The target was a polysaccharide deacetylase from Pseudomonadota.

Target sequence: MNPTPIDDSQSWQLLADELDCWRALDRTPTLWWRDDDAEQDSEALQRLCRLSREFAIPLSLAVIPAGADESLRPLFQFTPRLQALQHGYSHQNHAPASKRKCELGDDRPLSDIMEQLSRGRVRLTQLLGQAFVPALVPPWNRLSEALVDQLQSQDFVGLSTLGPRQAEVASGLRLNHVHIDLINWREGRCFAGDAQVLGQLINHLRQRRLAEVDPQEATGLMSHHLAHDEGCWDFLERLFGFLDDQPVRWLTGAELFNPAG

Starting nanobody (VHH), numbered sequentially along the chain: QVKLQESGGGLVQPGGSLRLSCASSVPVSSINYVGWYRQAPGKQRELVAGINSGGTANYADSVKGRFTISRDDAKNTVFLQMNSLTTEDTAVYYCNALIRRRRGGGEYWGQGTQVTVSS

All structures and effects on binding described here were computed by a prediction model, and none was measured in the laboratory.

The first candidate carried R102→S in the binder's CDR3 and came out behind the starting design, the initial reference, in the prediction. R102 had rested against target D245 and formed a salt bridge with it. Serine is short and uncharged, so it probably could not replace that pairing, and the model found no reliable placement for the binder.

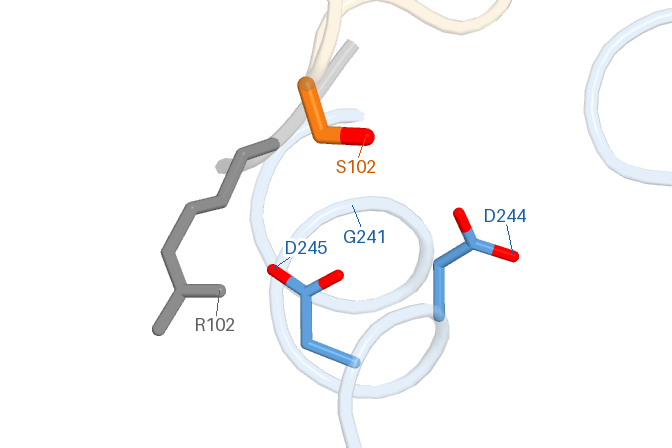
Binder R102→S near target G241, D244 and D245, with the old side chain in gray, the new one in orange and target residues in blue. Each close-up shows one of several predicted models, with close polar atoms joined by dashes; some don't hold up in repeat predictions, and the text doesn't count them.

R102→Q, at the same position, also gave a predicted loss. Glutamine retains much of arginine's reach and can donate hydrogen bonds, yet the binding pose was again uncertain. Together, the serine and glutamine results suggested that the positive charge opposite target D245 mattered more than polarity alone.

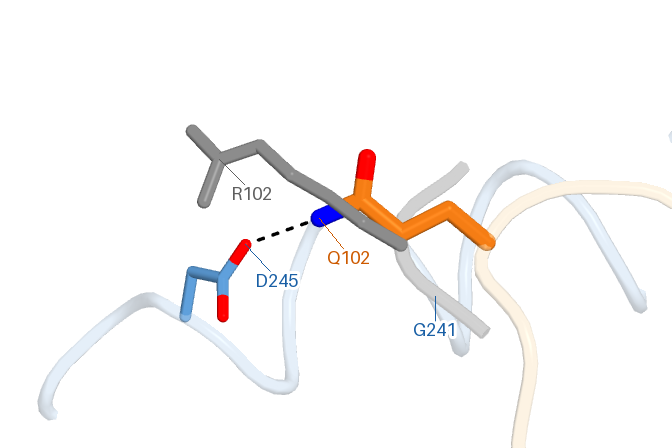
Binder R102→Q with target G241 and D245.

Changing the next CDR3 residue, R103→Y, produced a large predicted loss. R103 had sat close to target R238, so removing its like charge might have been expected to help. Instead, the complex could no longer be modelled with confidence, a result that the original contacts did not explain.

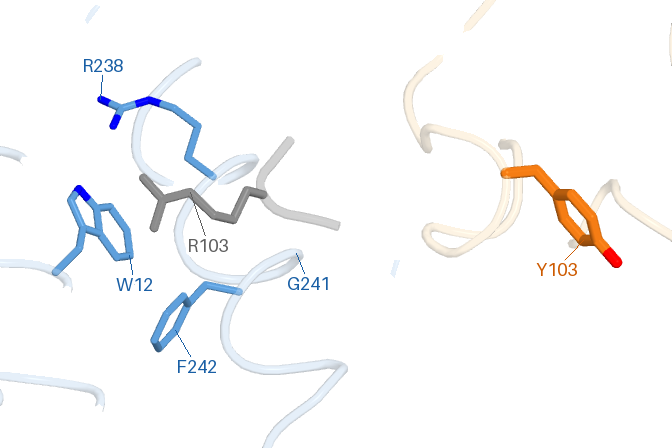
Binder R103→Y, superimposed on the reference pose, with target W12, R238, G241 and F242.

A candidate combining G50→K/N58→D/G104→E fell far behind in the prediction. In the binder's CDR2, G50 had grazed target F78 and N58 had leaned on it, while G104 in CDR3 had lightly touched target E237 and R238. No dependable pose emerged for the variant. Placing charged groups beside the nonpolar F78 ring may have been costly, but the mutations were not tested separately.

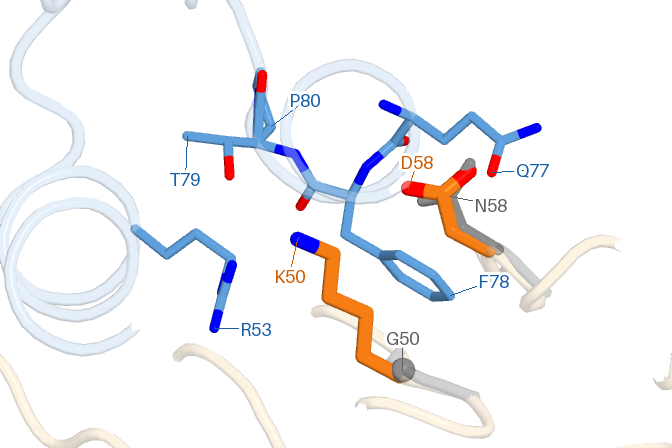
Binder G50→K/N58→D, superimposed on the reference pose, with target R53, Q77, F78, T79 and P80.

With G106→R in CDR3, the predicted loss was again large. G106 had made a hydrogen bond through its backbone to target E54. Although arginine could in principle pair with that glutamate, the binder had no well-defined position, suggesting that the loop needed glycine's small size or flexibility to approach the helix.

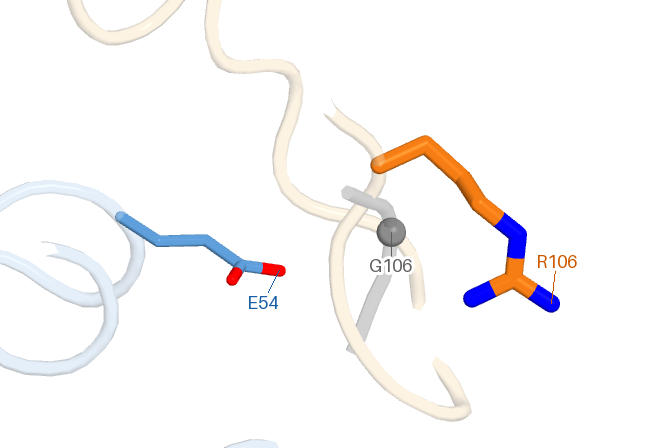
Binder G106→R beside target E54.

The CDR1 mutation Y33→V came out far behind in the prediction. The tyrosine had lain against target R53, and an aromatic ring offers a broad surface to an arginine side chain. The shorter, branched valine probably could not span the same distance, although its pose was too uncertain to show this directly.

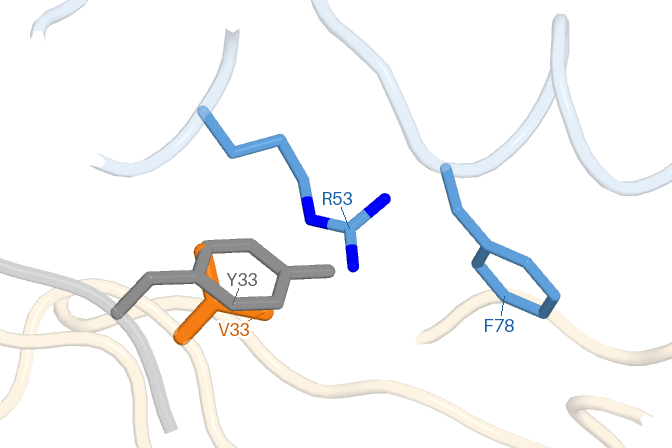
Binder Y33→V with target R53 and F78.

E107→D, near the end of CDR3, led to a large predicted loss. E107 had both touched target R50 and formed a salt bridge with it, whereas the aspartate variant was not placed reliably. Because aspartate keeps the charge but is one methylene shorter, reach or side-chain geometry appeared to matter in this design.

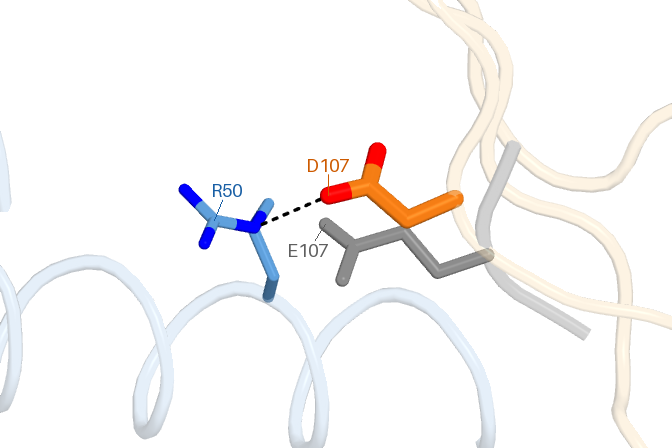
Binder E107→D opposite target R50.

The CDR3 combination I99→L/R100→P/R101→T gave a large predicted gain over the starting design. L99, like the isoleucine before it, only brushed target E54. T101 remained peripheral, near target F55 and E237 rather than F55 and G241. P100 gave up the arginine's salt bridge to target D244 and its hydrogen bond to the F55 backbone, but lay against both residues.

Elsewhere, binder N32 gained a hydrogen bond to the backbone of target E54 and settled against E54 and A56. The binder's framework lost the hydrogen bonds from Y37 to target R53 and from R45 to target Q46, along with the contact between W109 and target R50. Proline may have stiffened the loop and favored a shifted fit over target F55, but no single mutation could be credited. This candidate became the reference, and all three mutations were carried forward.

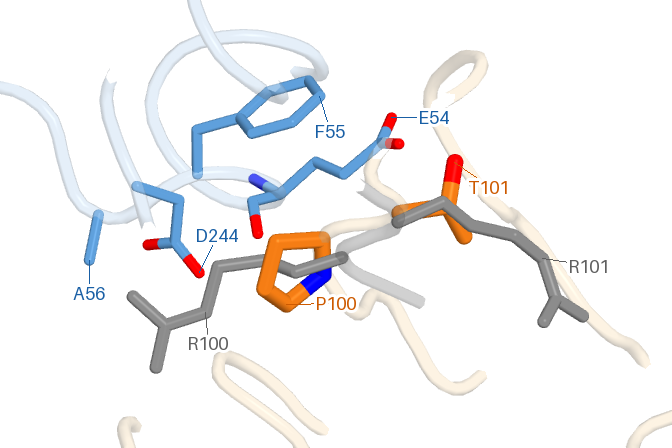
Binder R100→P/R101→T with target E54, F55, A56 and D244.

On that background, N58→G in CDR2 came out ahead in the prediction. N58 had been hydrogen-bonded to the backbone of target Q77 and had pressed against Q77 and F78. Glycine kept only marginal contact with either, while binder Y33 gained contact with target F78. Removing the polar side chain may have let the binder sit more comfortably around that ring, outweighing the lost hydrogen bond. The G58 design became the reference.

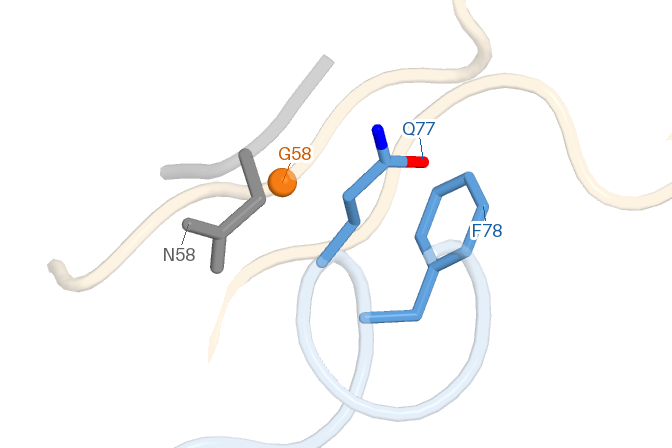
Binder N58→G beside target Q77 and F78.

N32→R in CDR1 resulted in a large predicted loss. The hydrogen bond to the backbone of target E54 survived, but the close fit against target E54 and A56 did not, and binder Y33 no longer rested on target F78. The compact asparagine seemed to suit this site in a way that the long, charged arginine could not, even with the hydrogen bond preserved.

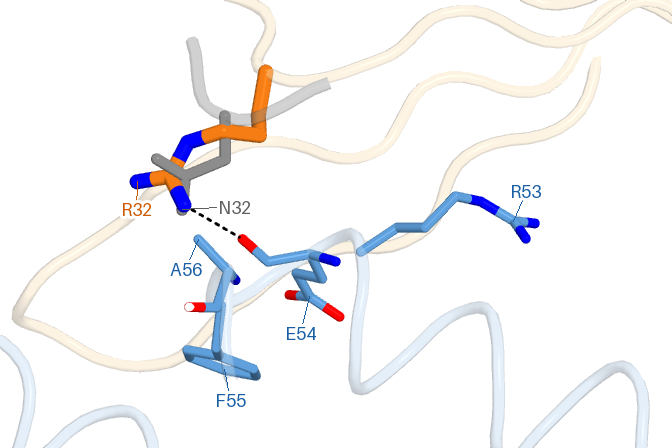
Binder N32→R with target R53, E54, F55 and A56.

The candidate bearing L99→F/G104→R/E107→N in CDR3 finished far behind the reference in the prediction. L99 had made only glancing contact with target E54, as had G104 with target F55 and E237, while E107 had held a salt bridge to target R50. The variant yielded no trustworthy pose. Losing the acidic side chain was a plausible cause, consistent with E107→D, but the added bulk at the other positions could also have contributed.

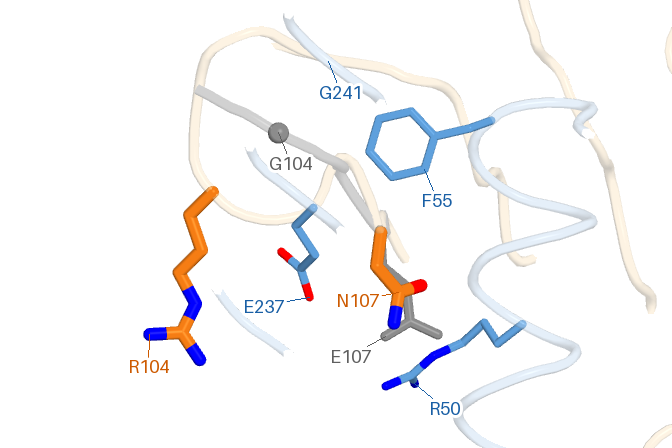
Binder G104→R/E107→N, superimposed on the reference pose, with target R50, F55, E237 and G241.

For G105→P, also in CDR3, the result was a large predicted loss. In the reference, the G105 backbone had formed a hydrogen bond to target E54; with proline, the binding arrangement was unresolved. Proline lacks a backbone amide hydrogen and restricts the chain's angles, and either property could have disrupted this contact.

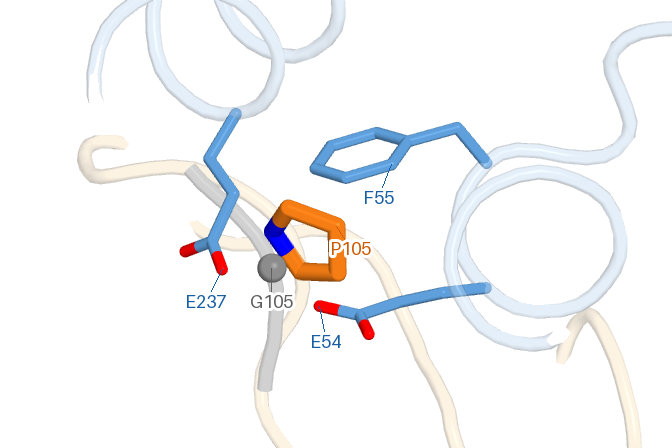
Binder G105→P, superimposed on the reference pose, with target E54, F55 and E237.

L98→I put the next candidate far behind in the prediction. L98, near the start of CDR3, had nestled against target R50, R53 and E54 along one helix. Isoleucine has the same size and similar hydrophobicity, yet the model could not position this binder confidently. Its branch lies closer to the backbone, which suggested that the site depended on side-chain shape.

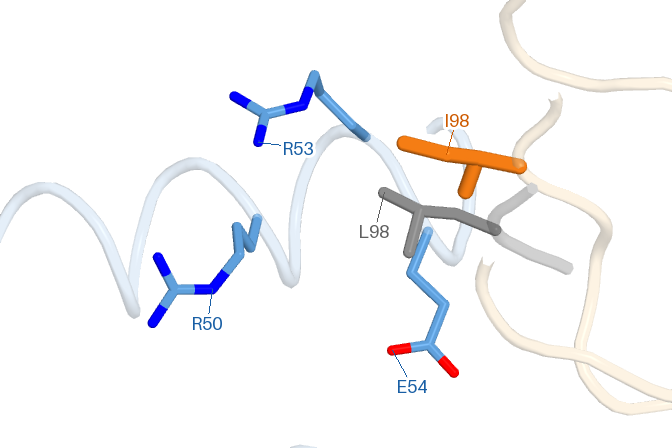
Binder L98→I with target R50, R53 and E54.

Another substitution at binder position 105, G105→N, brought a large predicted loss. No reliable pose remained in which to assess the backbone hydrogen bond to target E54. Asparagine retains the amide hydrogen that proline lacks, so the simpler explanation for both results was a need for glycine's small size or backbone freedom.

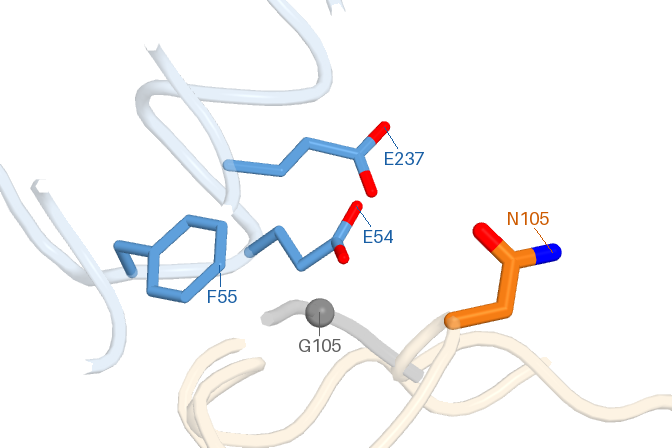
Binder G105→N, superimposed on the reference pose, with target E54, F55 and E237.

G58→A in CDR2 yielded a predicted gain and was retained. Where glycine had scarcely reached target Q77 and F78, alanine fitted against both, although binder Y33 lost its packing contact with F78. A methyl group probably filled the space without the bulk and polarity of the original asparagine. The same Y33 contact had disappeared with N32→R, so its loss alone was unlikely to explain that earlier result.

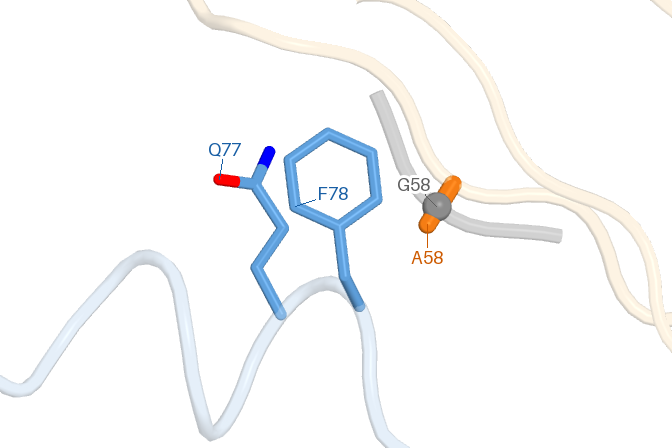
Binder G58→A beside target Q77 and F78.

This candidate was the best overall. It differed from the starting nanobody by N58→A/I99→L/R100→P/R101→T and came out far ahead of it in the prediction, with a confidently modelled interface.

Final sequence: QVKLQESGGGLVQPGGSLRLSCASSVPVSSINYVGWYRQAPGKQRELVAGINSGGTAAYADSVKGRFTISRDDAKNTVFLQMNSLTTEDTAVYYCNALLPTRRGGGEYWGQGTQVTVSS

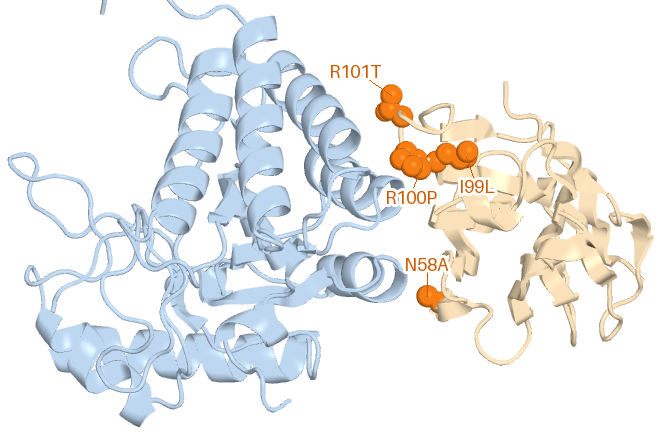
The whole final complex, with the target in pale blue, the binder in pale orange and side chains that differ from the start as orange spheres.

Overall, the predictions favored a binder that covered the target's helical R50–F55 segment and its Q77–P80 patch. At the helix, they favored leucine at binder position 98 against R50, R53 and E54, a compact asparagine at 32 bonded to the E54 backbone, and proline at 100 against F55, although that proline was tested only alongside binder L99 and T101. Tyrosine at binder position 33 linked the two regions, lying against target R53 and P80 and bonding to the F78 backbone. Beside target Q77 and F78, binder position 58 did best with a small nonpolar side chain, alanine ahead of glycine and glycine ahead of asparagine. Binder L47, N52 and Y59 also contacted this patch but were never varied.

Further along CDR3, the predictions favored a positive charge at 102 opposite target D245 and glycines at 105 and 106, where the backbone approached target E54. They also favored keeping binder R103 and E107, though neither was among the main contacts of the final interface. The changes they disfavored were neutralizing binder position 102, adding side chains at 105 or 106, replacing the ring at 33 with valine, putting a long charged residue at 32, and making seemingly conservative swaps that altered shape at 98 or reach at 107.